Side-chain swaps in a nanobody against an Acinetobacter DUF3347 protein

The starting design is a nanobody that lies against a largely helical surface of its target, a DUF3347 domain-containing protein from Acinetobacter.

Target sequence: MKKLICVLALGLCSVSSFAAESALKAHSQQELEQKLEQSTQKHDAEMQAFLNSIDPKATQFTSQQSQHFCKITQGLINDMYAVLDQNRELLVEEDRKVTKQEFITQAVYEAPDYQSLQKMGVNCKLK

Starting nanobody: DVQLQASGGGSVQAGGSLRLSCVASQNIEKFIEIGWYRQVPGSQRERVALIFRNNRLAAGSVEGRFTISRDNAKNSIYLQMNNLKPEDSAVYYCRAAGVFFYWGQGTQVTVSS

A model of the two together, with the target as the first chain:
Amino acid sequence: MKKLICVLALGLCSVSSFAAESALKAHSQQELEQKLEQSTQKHDAEMQAFLNSIDPKATQFTSQQSQHFCKITQGLINDMYAVLDQNRELLVEEDRKVTKQEFITQAVYEAPDYQSLQKMGVNCKLK
Amino acid sequence: DVQLQASGGGSVQAGGSLRLSCVASQNIEKFIEIGWYRQVPGSQRERVALIFRNNRLAAGSVEGRFTISRDNAKNSIYLQMNNLKPEDSAVYYCRAAGVFFYWGQGTQVTVSS
């Protein structure tokens, strides 16, 4: 079914799934930089729009705001980890075996700005 | 509330060097990505170099000429720019990326022939 769909179903279905993984593969440090930029650009607009919707004097996030922030953050993490995972040989040795959970911990839970958000009621359960 | 203050810009002749500095108001060691962007009037900011975790990456147009580094004890990042060309003239901005993005105010670099 998968192969037949990929070959007979206009190739677009198979190409879209396979092309996404191929589009993440970098063949140089310069290309890795480009893939990381593409991941962050996608989420910059979402996060900026979210921040613009929040009262700048608020001391707490509502439950809906916290869930929205966590969804945007999960998307960024998924995209950046996918780039990392596809290109481990281009990374320095200490980053080559990073698990997704270690990436989440280091990139989000330990980040100083996230720790400030926890004081405002944010508690993301990222996976 | 991360504030970034960029400095070290100036005028230099082609072939020369400059070192940009960016001081953060708080610890940047744990940010997933820190880097330098540049902008020529009328264009979008373009990425020049970044540190992603422990990896230093640079755009192809500046590869081998620019080196990004950081000093966590001083909450600072640096851009060493060598063999400068007139097309490197721009306002250079530092950026830190945690769960939000934080920009410095920029520092002008002008490279004359």
């Amino acid at each position: 079914m998968k192969k037949l769909i990929c070959v007979l179903a206009l190739g677009l279905c198979s190409v879209s799934s396979f092309a996404a993984e191929s589009a993440l593969k970098a063949h140089s440090q310069q290309e890795l930089e480009q893939k990381l930029e593409q991941s962050t650009q996608k989420h910059d607009a979402e996060m900026q729009a979210f921040l613009n919707s929040i009262d700048p004097k608020a001391t707490q996030f509502t439950s809906q705001q916290s869930q929205h922030f966590c969804k945007i953050t999960q998307g960024l993490i998924n995209d950046m980890y996918a780039v990392l995972d596809q290109n481990r040989e281009l990374l320095v040795e200490e980053d080559r075996k990073v698990t997704k959970q270690e990436f989440i911990t280091q990139a989000v839970y330990e980040a100083p700005d996230y720790q400030s958000l926890q004081k405002m009621g944010v508690n993301c359960k990222l996976k | 509330d991360v504030q970034l203050q960029a400095s070290g810009g100036g005028s230099v002749q082609a072939g020369g060097s400059l070192r940009l500095s960016c001081v953060a108001s708080q610890n940047i060691e744990k940010f997933i990505e820190i880097g330098w962007y540049r902008q020529v009037p009328g264009s979008q900011r373009e990425r020049v170099a970044l540190i992603f975790r422990n990896n230093r990456l640079a755009a192809g147009s500046v590869e081998g000429r620019f080196t990004i580094s950081r000093d966590n004890a001083k909450n600072s990042i640096y851009l060493q720019m060598n063999n400068l060309k007139p097309e490197d003239s721009a306002v250079y901005y530092c950026r830190a990326a945690g769960v939000f993005f934080y920009w410095g105010q920029g520092t002008q670099v002008t490279v004359s022939s």

Residues are numbered sequentially along each chain, without an antibody numbering scheme. All structures and binding changes here are computed predictions, not experimental observations.

The nanobody's CDR1 reaches target M80, F103, A107, E110 and P112. CDR2 covers hydrophobic residues around target L36 and L84 and extends to the acidic E94 and D95. CDR3 lies between target D44, M47 and D113, while framework Y37 and R47 meet target E37. Each variant makes one swap in the current lead, the best design so far, which is initially the starting design.

What happens with A59G in CDR2? Predicted binding is weaker. Alanine only grazes target Q30 and E33, and glycine keeps no steady contact. The pose shifts, and binder F52 loses target L84 and F103, so the cost may come from a looser backbone more than from the missing methyl group.

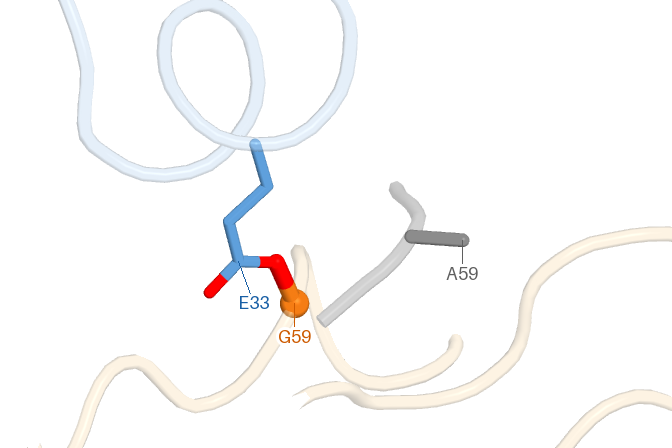
A59G near target E33, with the old binder laid onto the new pose; in close-ups the old side chain is gray, the new one orange and target residues blue. Only one of the repeated predictions is pictured each time, with dashes for its possible hydrogen bonds; a bond that most other predictions lack is treated as absent in the text.

How does F52M in CDR2 fare? It brings a large predicted loss. Phenylalanine nestles among target L36, M80, L84 and F103, whereas methionine finds no stable partner. Binder R53 also loses its salt bridge to target D95, suggesting that the ring helps position its neighbor.

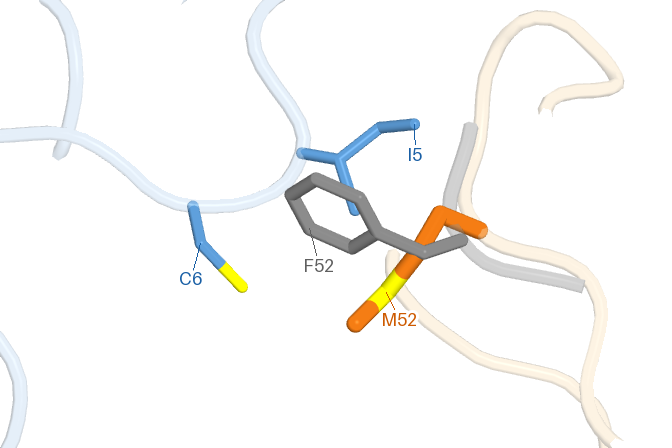
F52M with target I5 and C6, the old binder laid onto the new pose.

What does F31H do in CDR1? It is predicted to impair binding greatly. Phenylalanine rests against target P112, a nonpolar contact that the more polar histidine may suit less well. The variant cannot be placed reliably, so that explanation is tentative.

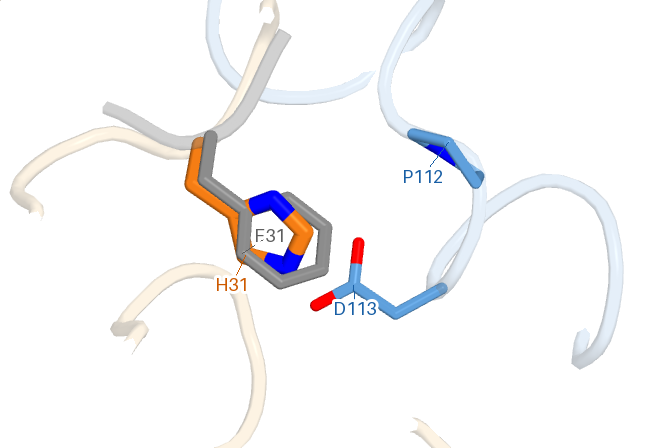
F31H beside target P112 and D113.

And Y102L in CDR3? The predicted effect is strongly negative. Tyrosine lies against target D113 and hydrogen-bonds to it. Leucine, which has no hydroxyl, touches target L51 instead, and contacts as far away as CDR1 and CDR2 are lost.

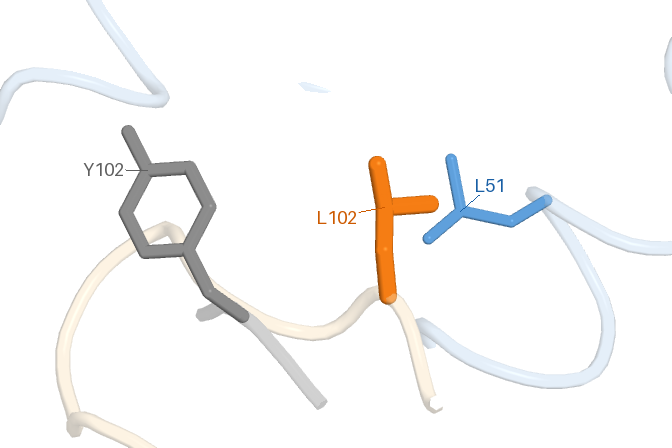
Y102L with target L51, the old binder laid onto the new pose.

What comes of N54D in CDR2? Predicted binding is reduced. Asparagine hydrogen-bonds to target E94 and D95, while aspartate holds neither, probably because like charges repel. Binder R56 picks up a salt bridge to target D95, but binder R53 slips from its usual contacts.

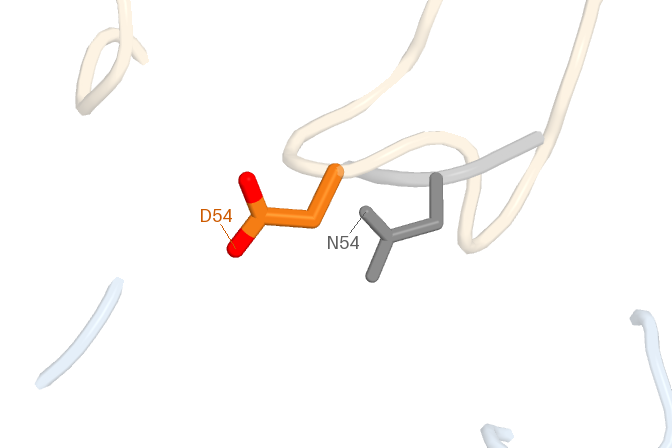
N54D, with the old binder laid onto the new pose and no target residue near enough to draw.

How does F52L in CDR2 compare with the current lead? Predicted binding is much weaker. No dependable pose emerges to show what replaces the ring's contacts with target L36, M80, L84 and F103. With methionine also faring poorly, hydrophobicity alone seems insufficient here.

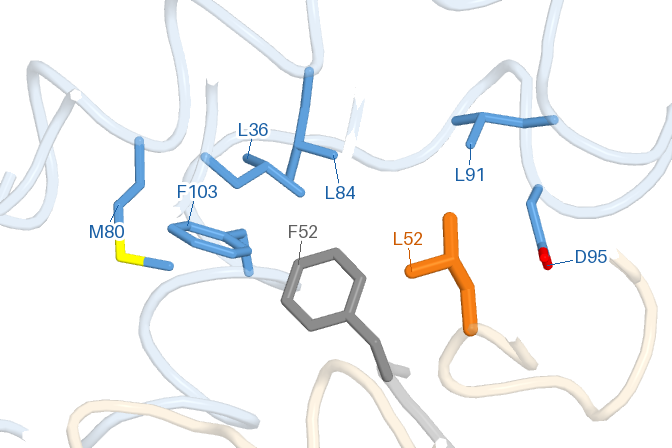
F52L among target L36, M80, L84, L91, D95 and F103.

What follows from R53T in CDR2? The result is a large predicted loss. Arginine lies along target V98 and F103, forms a salt bridge with D95 and hydrogen-bonds to Q106. Threonine retains only F103, presumably lacking the reach and charge for the rest.

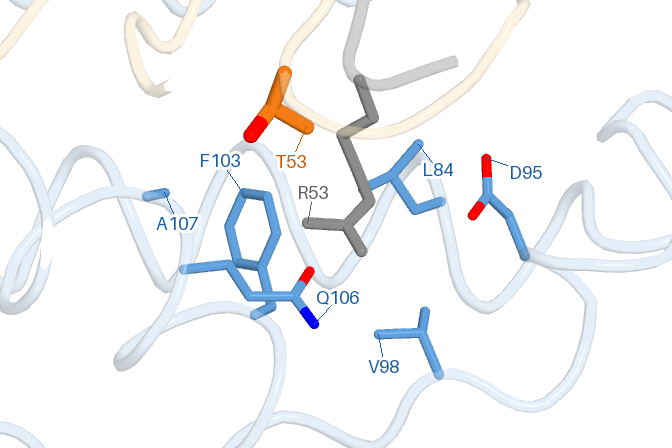
R53T with target L84, D95, V98, F103, Q106 and A107.

What about Y102S in CDR3? Predicted binding is sharply reduced, and the pose is uncertain. Serine has a hydroxyl but is much shorter than tyrosine. Taken with the leucine result, this suggests that the contact with target D113 needs both the ring and its polar tip.

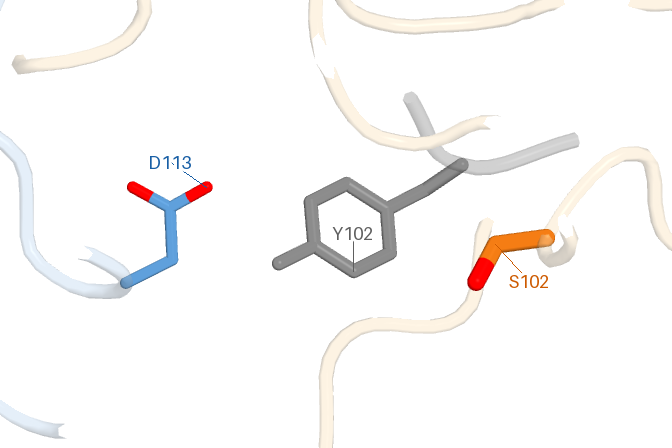
Y102S near target D113, the variant laid onto the earlier design's pose.

Does N55G in CDR2 change anything? It is predicted to impair binding severely. Asparagine touches target L91 and V92 and hydrogen-bonds to D95 and the V92 backbone. Glycine has no side chain to do this work, a plausible cause, though its pose is too uncertain to confirm it.

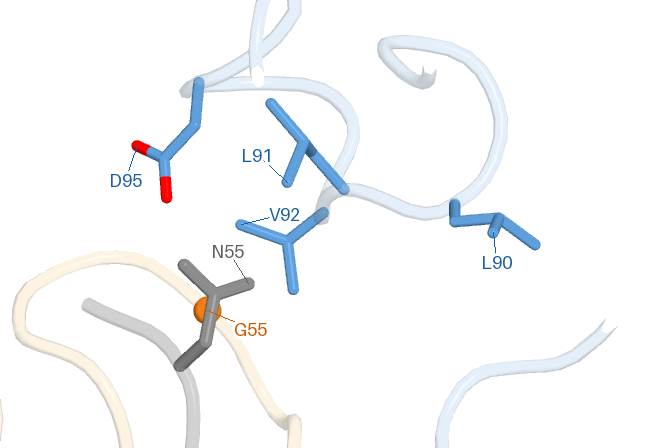
N55G beside target L90, L91, V92 and D95.

Where does F52E in CDR2 lead? The predicted effect is negative. Glutamate gives up the ring's hydrophobic contacts and puts a like charge near target D95. The contacts do not explain why this costs less than methionine or leucine.

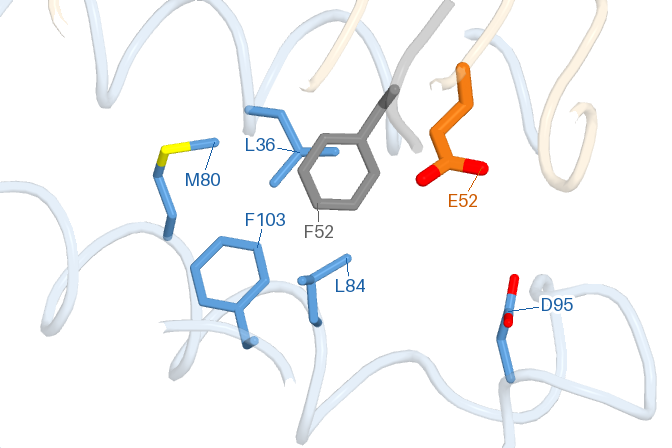
F52E with target L36, M80, L84, D95 and F103.

How does R53S in CDR2 turn out? Predicted binding is far weaker. Serine keeps none of arginine's contacts, and neighboring binder N54 lets go of target E94. Both short replacements thus point to a need for length, positive charge or both.

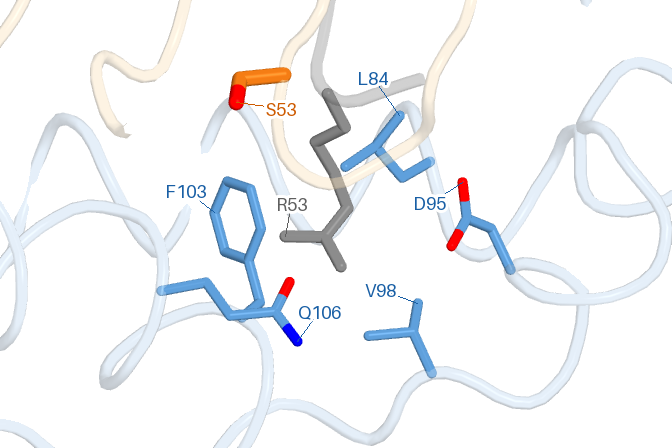
R53S with target L84, D95, V98, F103 and Q106.

What is the effect of K30D in CDR1? It gives a large predicted loss. Lysine forms a salt bridge with target E110, so aspartate would turn attraction into repulsion. This remains an inference, since the variant has no trustworthy pose.

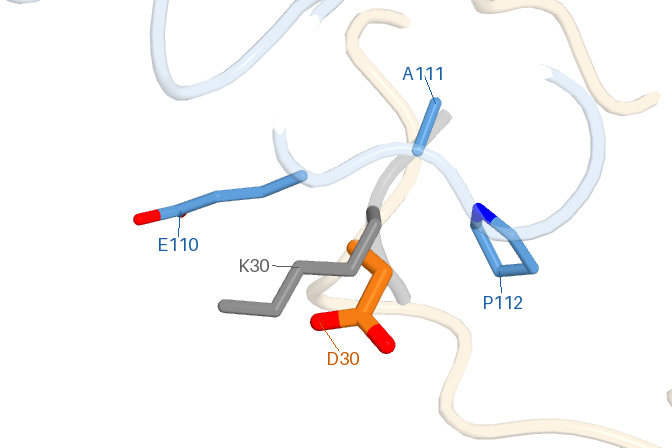
K30D near target E110, A111 and P112.

And V99P in CDR3? Predicted binding is greatly reduced. Valine fits against target F69, V108, D113 and Y114, and its backbone hydrogen-bonds to D113. Proline touches only V108 and A111. Its lack of a backbone NH may account for the missing bond, and its ring may distort the loop.

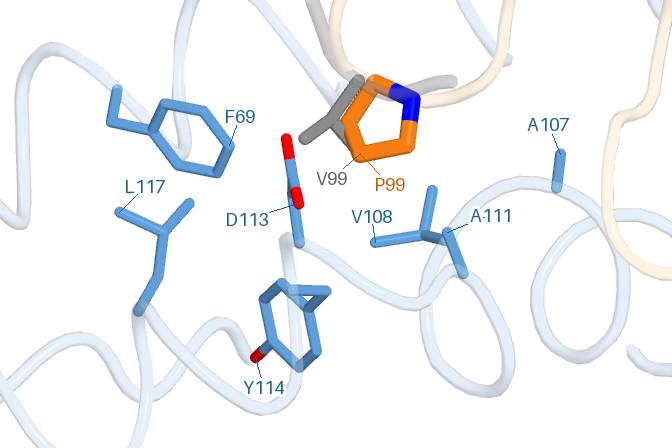
V99P with target F69, A107, V108, A111, D113, Y114 and L117.

What does F52P do in CDR2? It is predicted to impair binding. The pose moves, and proline makes no lasting contact with the hydrophobic patch that phenylalanine covers. As with methionine and glutamate, binder I32 loses target M80 and binder R53 loses target D95, suggesting that the aromatic ring supports the surrounding interface.

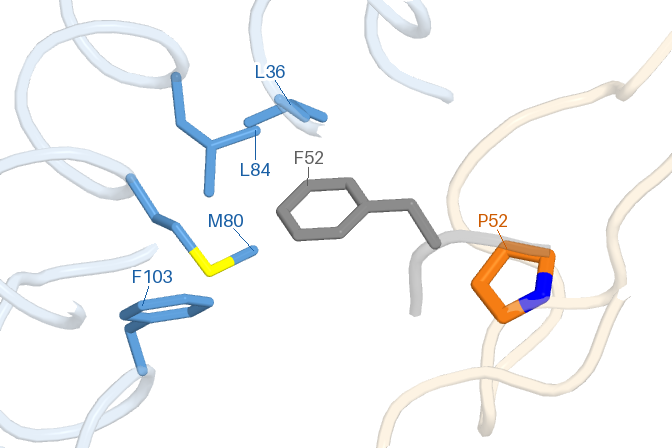
F52P with target L36, M80, L84 and F103.

How does F100L in CDR3 fare? It brings a large predicted gain and becomes the current lead. Leucine gives up target F69 but keeps M47, L51, L117 and the backbone hydrogen bond to D113. Binder F101 now reaches target M47 and Q48, and binder E33 hydrogen-bonds to target T40. The smaller side chain may let the nanobody settle more snugly.

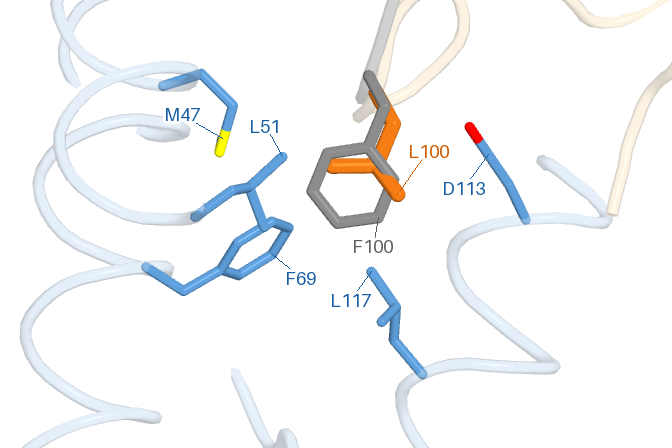
F100L among target M47, L51, F69, D113 and L117.

What happens when N54S in CDR2 is added to this lead? Predicted binding is essentially unchanged, and the swap is not kept. Serine preserves the backbone hydrogen bond to target D95 and trades asparagine's side-chain bond to D95 for one to E94. A neutral hydrogen-bond donor seems to suit this acidic spot, where aspartate earlier did not.

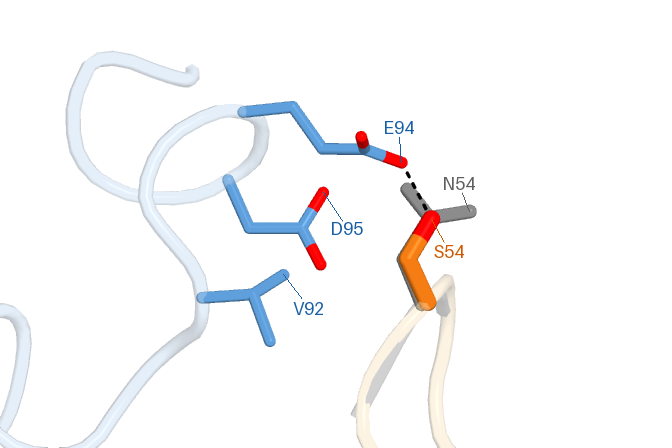
N54S beside target V92, E94 and D95.

What comes of A58P in CDR2? It is predicted to improve binding, and the current lead now carries it along with F100L. Alanine only brushes target Q30 and E33, whereas proline sits against Q30. A slightly bulkier nonpolar side chain may fill this edge of the interface better.

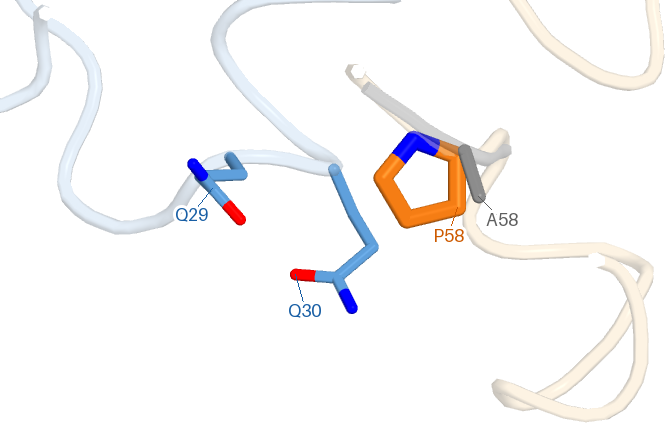
A58P near target Q29 and Q30.

How does P58V, at the same position, compare? Predicted binding is about the same, so proline stays. Valine only skims target Q30 and E33, and target E37 loses a hydrogen bond to binder Y37 and a salt bridge to binder R47 while gaining a bond to the R47 backbone. These contacts do not clearly explain the tie, but proline's rigidity appears unnecessary.

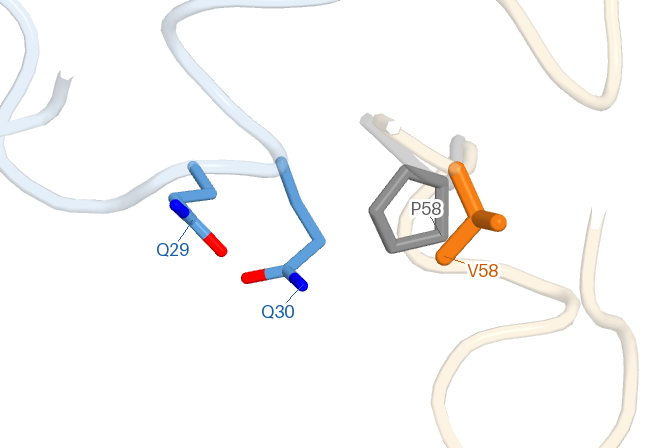
P58V near target Q29 and Q30.

The best design overall carries F100L and A58P. Its predicted binding is far stronger than that of the starting design, and its interface is modelled with confidence.

Final nanobody: DVQLQASGGGSVQAGGSLRLSCVASQNIEKFIEIGWYRQVPGSQRERVALIFRNNRLPAGSVEGRFTISRDNAKNSIYLQMNNLKPEDSAVYYCRAAGVLFYWGQGTQVTVSS

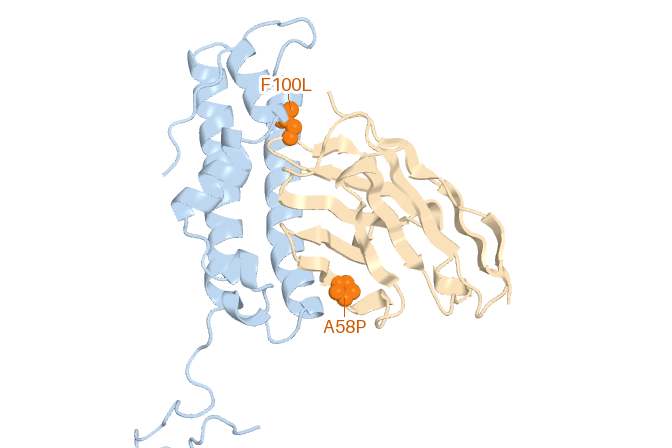
The whole final complex, with the target pale blue, the binder pale orange and the side chains changed from the start shown as orange spheres.

For this target, the predictions favor hydrophobic anchors of the right shape surrounded by partners for its acidic residues. On the binder, that means phenylalanine at 52 against target L36, L84 and F103, phenylalanine at 31, valine at 99 with its backbone bond to target D113, and leucine at 100 against target M47 and L117. Proline or valine suits binder position 58, near target Q30, and alanine is preferred to glycine at 59.

For the polar contacts, the predictions favor binder K30 opposite target E110, binder R53 and N55 at target D95, asparagine or serine at binder position 54, and binder Y102 at target D113. They argue against negative charge at binder positions 30, 52 and 54, shortening the side chains at 53, 55 or 102, proline at 99, and giving up the aromatic ring at 52.